The target is a DUF3291 domain-containing protein.

Target sequence: MKPPYYAVSFSSNLKTDDPQLVAEYDAMGDRMLELATIQKGFLGVESVRDTATTTGKDGHTPVRFGITISYWETLEDIRAWKRESEHLEAQRKGKAQWYENYTTRISKVEREYSFQE

Starting minibinder sequence: GVNMVYIAMLLFYLLDIYAEEKDDYPPYQAFKYDDDNLGFKDSKGNMYVIPVDKILELDEMSDEEIREFFKKLMQ

In silico complex, binder last:
């Protein structure tokens, strides 16, 4: 990737008290990744989900923290993807409330450096 | 029941339509106000309340109608 480009970070606490909902979340995540790779301006994505379970802000719900960072050529490409992805995640309304909480951040990447052994 | 996480995602999308015209994207935090309403706060501490049904209605409106709604709500 050649700077400047943009990054969207999505930090979330995934509810883990219903294994079937976690499986549905994973399947939706795979589908969203497939769709993102064909979007105009998509440059890549990196994602992790903590293996450790903690307690959510309600003091009761088990959650696992995760971060997904996607990379995009322009802010306009991000806006278009956000519209598409938010409507797609909302499909099957009333089915699943995966997150206790999340935060989305949009940033500009001005410099990149890497090492490869 | 109503999926407030989903309603909040939709709210942020609608707020971006309003923000685009003004070129001003303040951070918003949403929260459940009650069973039928979502609350959200801006970075200045102003709090707004919007019915879930209105958010769903706005999603089917034109960008201009969405902008006019938020203009009136947030002055």
């Amino acid at each position: 990737m050649k700077p400047p480009y943009y990054a969207v970070s999505f930090s979330s606490n995934l509810k883990t008290d219903d294994p079937q909902l976690v499986a549905e979340y994973d399947a939706m995540g795979d589908r969203m990744l497939e769709l993102a790779t064909i979007q105009k301006g998509f440059l890549g994505v990196e994602s992790v989900r903590d293996t450790a379970t903690t307690t959510g802000k309600d003091g009761h719900t088990p959650v696992r923290f995760g971060i997904t960072i996607s990379y995009w050529e322009t802010l306009e490409d991000i806006r278009a993807w956000k519209r598409e992805s938010e409507h797609l995640e909302a499909q099957r309304k009333g089915k699943a409330q995966w997150y206790e909480n999340y935060t989305t951040r949009i940033s500009k990447v001005e410099r990149e450096y890497s090492f490869q052994e | 029941g109503v999926n407030m996480v989903y309603i909040a995602m939709l709210l942020f999308y609608l707020l971006d339509i309003y923000a685009e015209e003004k070129d001003d994207y303040p951070p918003y935090q949403a929260f459940k106000y009650d069973d039928d309403n979502l609350g959200f706060k801006d970075s200045k501490g102003n709090m707004y309340v919007i019915p879930v049904d209105k958010i769903l209605e706005l999603d089917e409106m034109s960008d201009e109608e969405i902008r006019e709604f938020f203009k009136k709500l947030m002055q």

All structures and binding outcomes here are predictions drawn from modelled interfaces, not measurements.

## Trial 1

The binder receives F to L at position 12, E to K at 20 and L to G at 56. In helix 1, its F12 rests on target Y102 and its E20 grazes target R79; its L56, in helix 2, has no lasting contact. The mutations render it far less sticky in prediction than the starting design, which remains the incumbent. No reliable pose emerges, so the cause is unresolved.

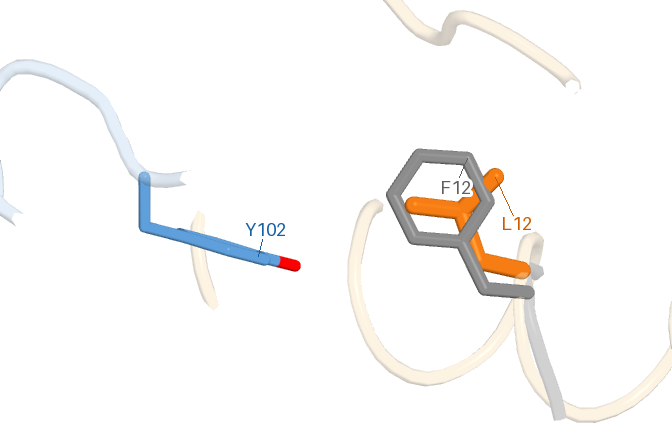
F to L at position 12, overlaid on the earlier pose, with the old side chain gray, the new one orange and target Y102 blue. Only one of the repeated predictions is pictured each time, with dashes for its possible hydrogen bonds; the discussion ignores those that don't recur across predictions.

## Trial 2

N to H at position 3 accompanies D to Q at 59. Binder N3, in the N-terminal loop, hydrogen-bonds to the target A96 backbone, while binder D59 brushes target H87. The variant is predicted to grip far more loosely than the incumbent. It cannot be placed with confidence; histidine may fit poorly against the target loop.

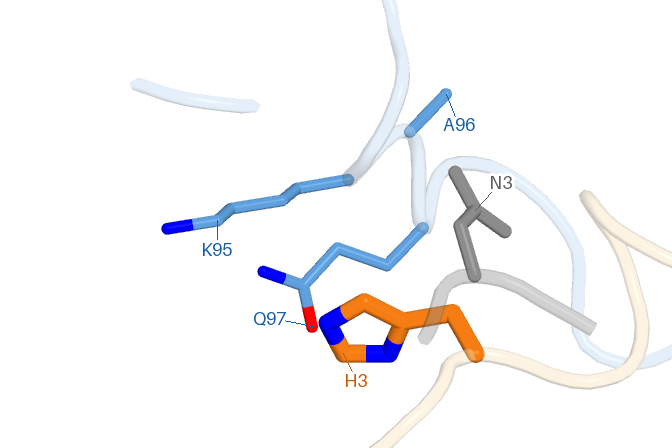
N to H at position 3, with target K95, A96 and Q97.

## Trial 3

The mutations are G to E at position 1, V to D at 5 and Y to E at 6. Binder G1 skims target G94; in helix 1, V5 lies against target Y99 and Y102, and Y6 against target A90. Predicted binding improves greatly, and this variant becomes the incumbent.

Binder D5 hydrogen-bonds to the backbone of target W98 and Y99, and binder E6 forms a salt bridge with target R92 despite the like charge of nearby target E89. A short carboxylate is well suited to accepting hydrogen bonds from loop amides, which plausibly contributes, although no mutation is isolated.

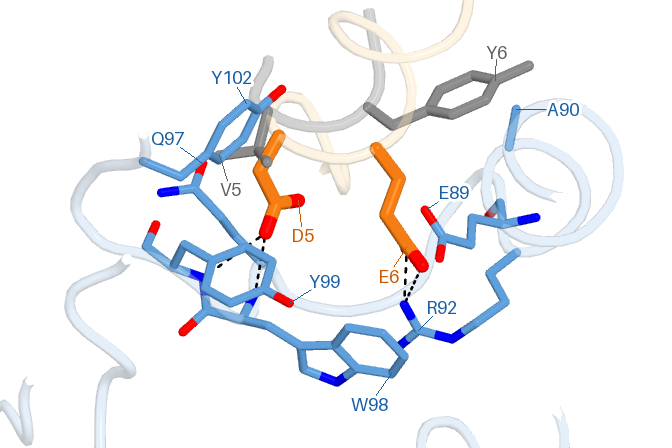
Y to E at position 6 and V to D at 5, with target E89, R92, W98 and Y99.

## Trial 4

N to Q at position 3, D to L at 5 and E to M at 6 replace binder residues that bond to target R92 and the backbone of target W98 and Y99. The variant falls far short of the incumbent in computed binding. Its pose is uncertain, but neither leucine nor methionine can reproduce a carboxylate's polar contacts.

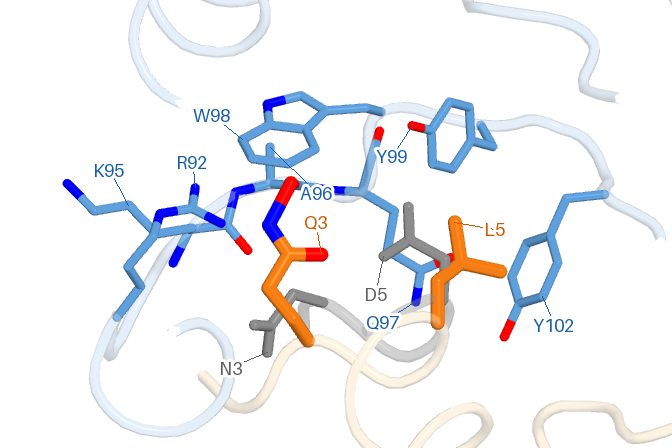
N to Q at position 3 and D to L at 5, with target R92, W98 and Y99.

## Trial 5

V to T at position 2 joins Y to F at 13. Binder V2 lightly touches target K95 and Q97; binder Y13 lies on target K82 and R83, hydrogen-bonding to the latter. The pair makes the modelled binder stickier and is carried forward.

Binder F13 keeps the packing, suggesting that the hydroxyl is dispensable. Binder D63, in helix 3, gains salt bridges to target R79 and R83, while binder D16 loses its bridge to target K82. A small repositioning may underlie the gain.

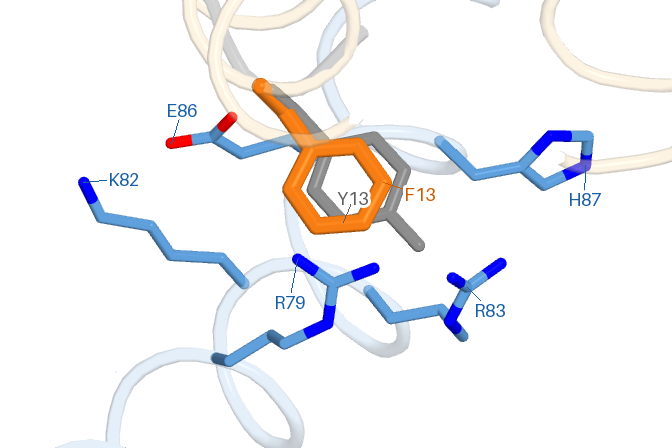
Y to F at position 13, with target R79, K82 and R83.

## Trial 6

This trial combines D to L at position 5, E to Y at 6 and M to Y at 9. The binder's two acids hold the target loop and R92, and binder M9 contacts target F10, E86, Y99 and Y102. The expected grip is much looser than the incumbent's. No dependable pose results; lost polar bonds and added bulk could both matter.

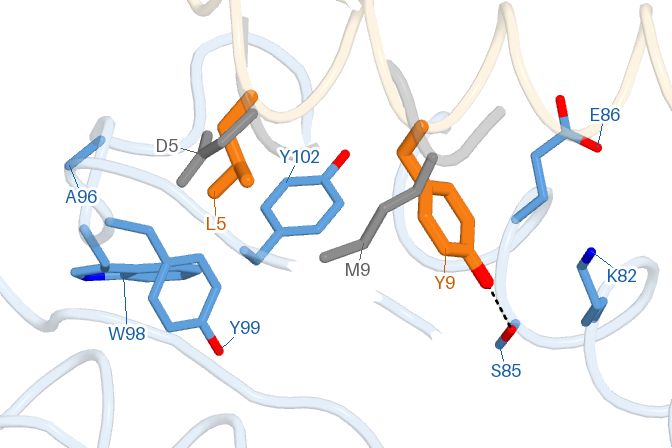
M to Y at position 9 and D to L at 5, with target E86, W98, Y99 and Y102.

## Trial 7

The binder takes E to D at position 1, L to F at 56 and E to D at 60. Its E1 touches target A96, its L56 now touches target A90, and its E60 has no stable partner. Computed binding improves, and all three mutations enter the incumbent. Binder F56 still meets target A90, perhaps covering that small nonpolar residue better, but the contacts do not clearly explain the gain.

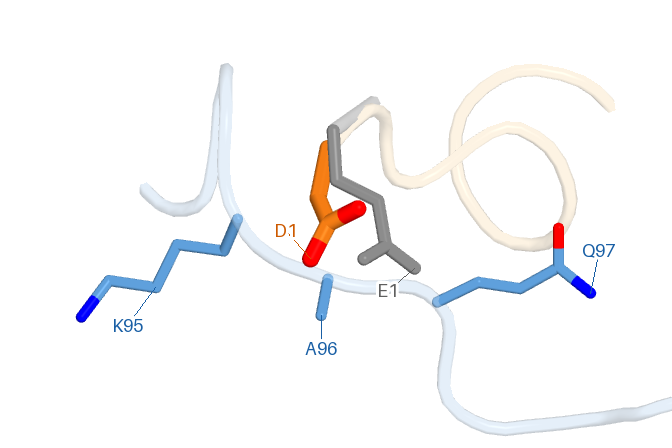
E to D at position 1, with target K95, A96 and Q97.

## Trial 8

D to S at position 5 is paired with F to W at 13. Binder D5 bonds to the target W98 and Y99 backbone, and binder F13 leans on target K82 and R83. The variant underperforms the incumbent in predicted binding. Binder S5 retains the packing but loses those bonds, while binder W13 meets target R79, R83 and H87. Either change could be responsible.

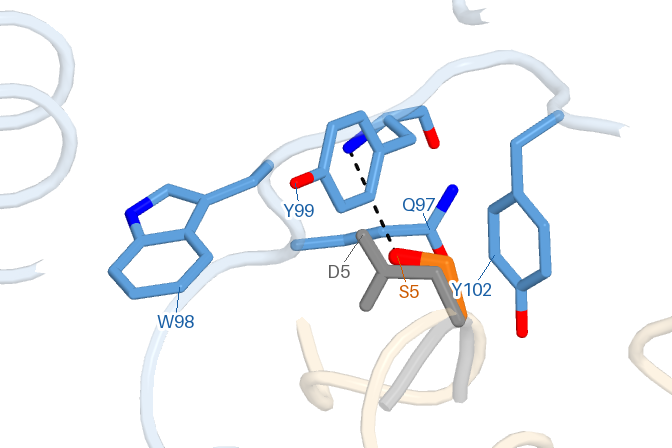
D to S at position 5, with target Q97, W98, Y99 and Y102.

## Trial 9

D to L at position 5 and M to I at 9 alter the binder's loop-bonding aspartate and its contact with target strand residues F10 and Y102. They leave the binder far less sticky in the model, without a trustworthy pose. Leucine's side chain cannot hydrogen-bond, and branched isoleucine may lack methionine's reach.

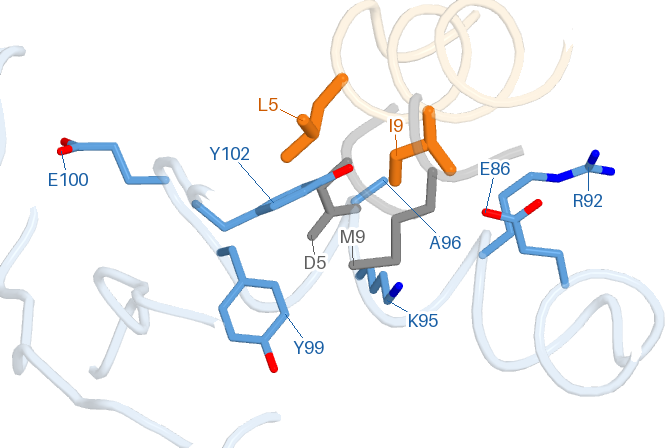
M to I at position 9 and D to L at 5, with target E86, Y99 and Y102.

## Trial 10

The mutations are E to Y at position 6, M to Y at 9 and E to Q at 20. Binder E6 and E20 form salt bridges with target R92 and R79, respectively, and binder M9 sits on target F10 and Y102. The variant is predicted to hold the target far more loosely.

Both bridges disappear, although binder D5 picks up target R92. Binder Y9 leaves target F10 for target helix residues K82, S85, E86 and E89. Its new hydrogen bonds apparently do not offset the losses.

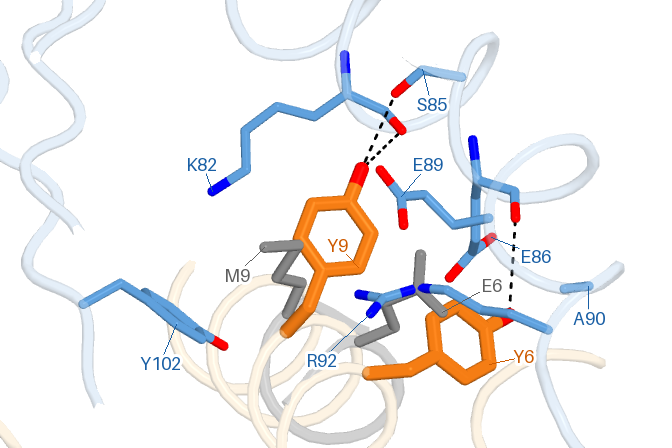
E to Y at position 6 and M to Y at 9, with target K82, S85, E89 and R92.

## Trial 11

N to E at position 3 comes with D to Y at 59 and D to Q at 63. Binder N3 pairs backbones with target K95, binder D59 grazes target H87, and binder D63 bridges to target R79. Modelled binding deteriorates sharply. Binder E3 and Y59 add hydrogen bonds, but the bridge from position 63 and the packing on target A90 vanish, which may outweigh them.

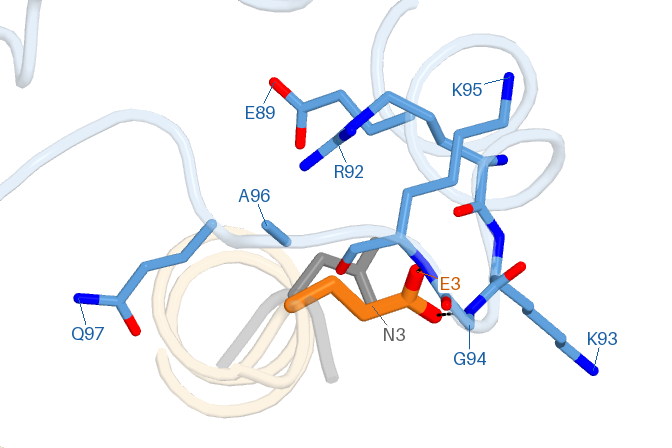
N to E at position 3, with target K93, G94 and K95.

## Trial 12

The binder receives D to V at position 5, F to Y at 13 and E to W at 20. The old residues engage, respectively, the target's loop backbone, its K82 and R83, and its R79. Predicted binding lags far behind the incumbent's, and no pose is convincing. Since binder V5 and Y13 allowed a pose in the starting design, W20 may share the blame with the missing aspartate.

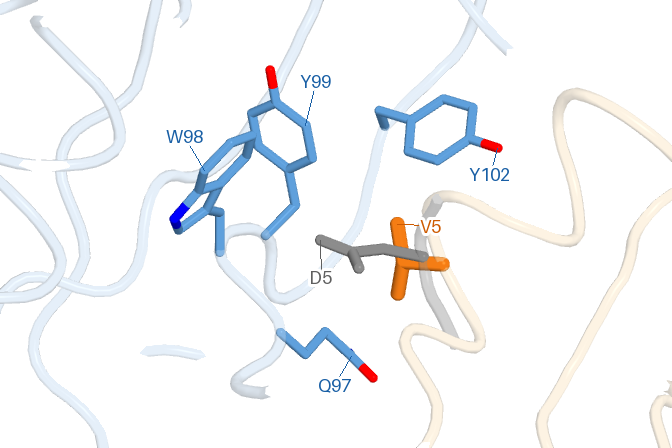
D to V at position 5, with target Q97, W98, Y99 and Y102.

## Trial 13

T to S at position 2 accompanies F to W at 12. Binder T2 skims target K95 and Q97, and binder F12 rests on target Y102. Together the mutations make the binder much less sticky in prediction. Its S2 stays peripheral, while its W12 trades target Y102 for K82, suggesting that the larger ring fits the aromatic contact poorly.

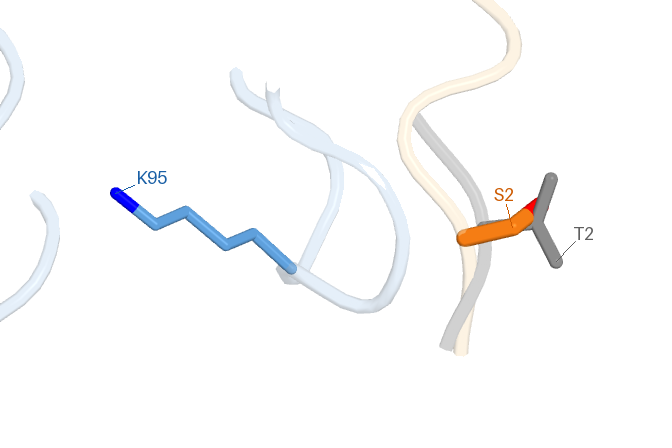
T to S at position 2, with target K95.

## Trial 14

M to Y at position 9 joins I to Q at 17. Binder M9 contacts target F10 and Y102, whereas binder I17 scarcely reaches target R79. The computed grip is far looser than the incumbent's. Binder Y9 meets target E86 and Y102 but misses F10, and binder F56 and D63 lose their partners. The rigid ring may displace the binder.

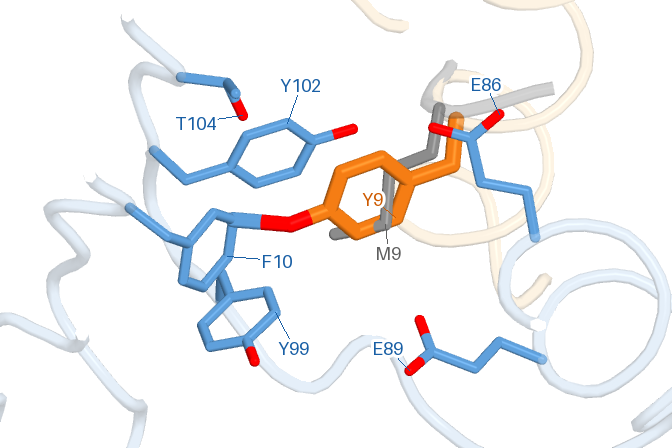
M to Y at position 9, with target F10, E86 and Y102.

## Trial 15

D to K at position 5, E to N at 6 and F to D at 12 replace the binder's partners for the target's loop backbone, R92 and Y102. Predicted binding deteriorates greatly, with no credible pose. Charge reversal, a lost salt bridge and lost aromatic packing are all possible causes.

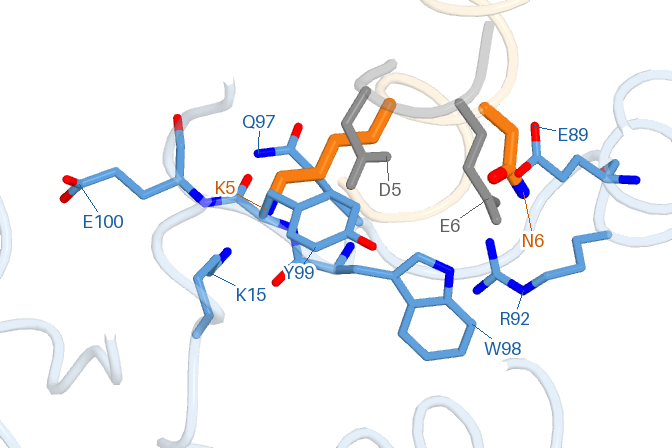
E to N at position 6 and D to K at 5, overlaid on the earlier pose, with target R92, W98 and Y99.

## Trial 16

E to Y at position 6 is combined with F to L at 56. Binder E6 bonds to target R92 and W98, and binder F56 covers target A90. The variant underperforms the incumbent in modelled binding. Binder Y6 lies against target E89, A90 and R92 without those bonds, and binder L56 shifts to target K93. A new salt bridge from binder D5 to target R92 may cushion the loss.

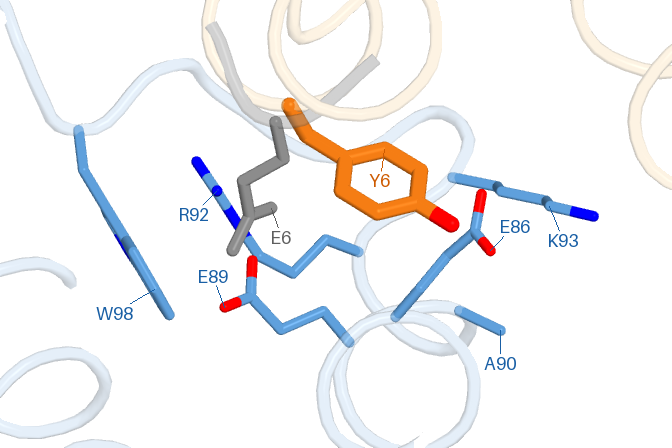
E to Y at position 6, with target E89, A90, R92 and W98.

## What the predictions favor

The best design comes from trial 7 and accumulates the mutations of trials 3, 5 and 7. It is predicted to bind far better than the start, with a confidently modelled interface.

Final sequence: DTNMDEIAMLLFFLLDIYAEEKDDYPPYQAFKYDDDNLGFKDSKGNMYVIPVDKIFELDDMSDEEIREFFKKLMQ

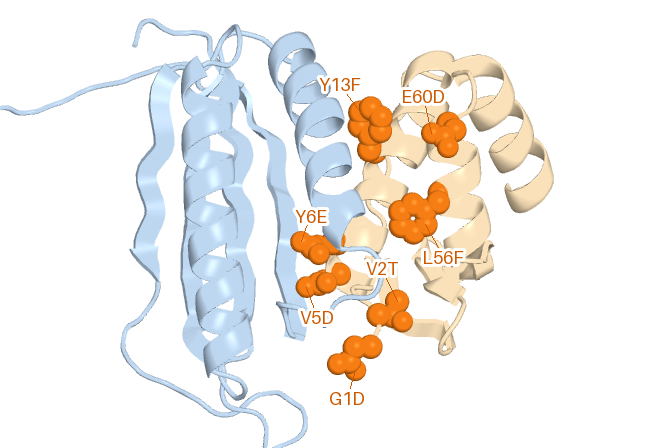
The final complex, with the target pale blue, the binder pale orange and side chains that differ from the start as orange spheres.

Because mutations always come in groups, preferences at single positions are inferences. The predictions favor a binder whose helix 1 carries aspartate at position 5 for the target W98 and Y99 backbone, and glutamate at 6 for target R92 and W98. Further along, they favor nonpolar side chains: flexible methionine at 9 for target F10 and Y102, phenylalanine at 12 for target Y102, and phenylalanine at 13 for target K82 and R83. Support comes from asparagine at 3 beside target K95, phenylalanine at 56 on target A90, and acids at 20 and 63 for target R79.

The predictions disfavor variants that remove these acids, replace binder N3 or M9, resize binder F12 or put tryptophan at 13, even when new contacts form.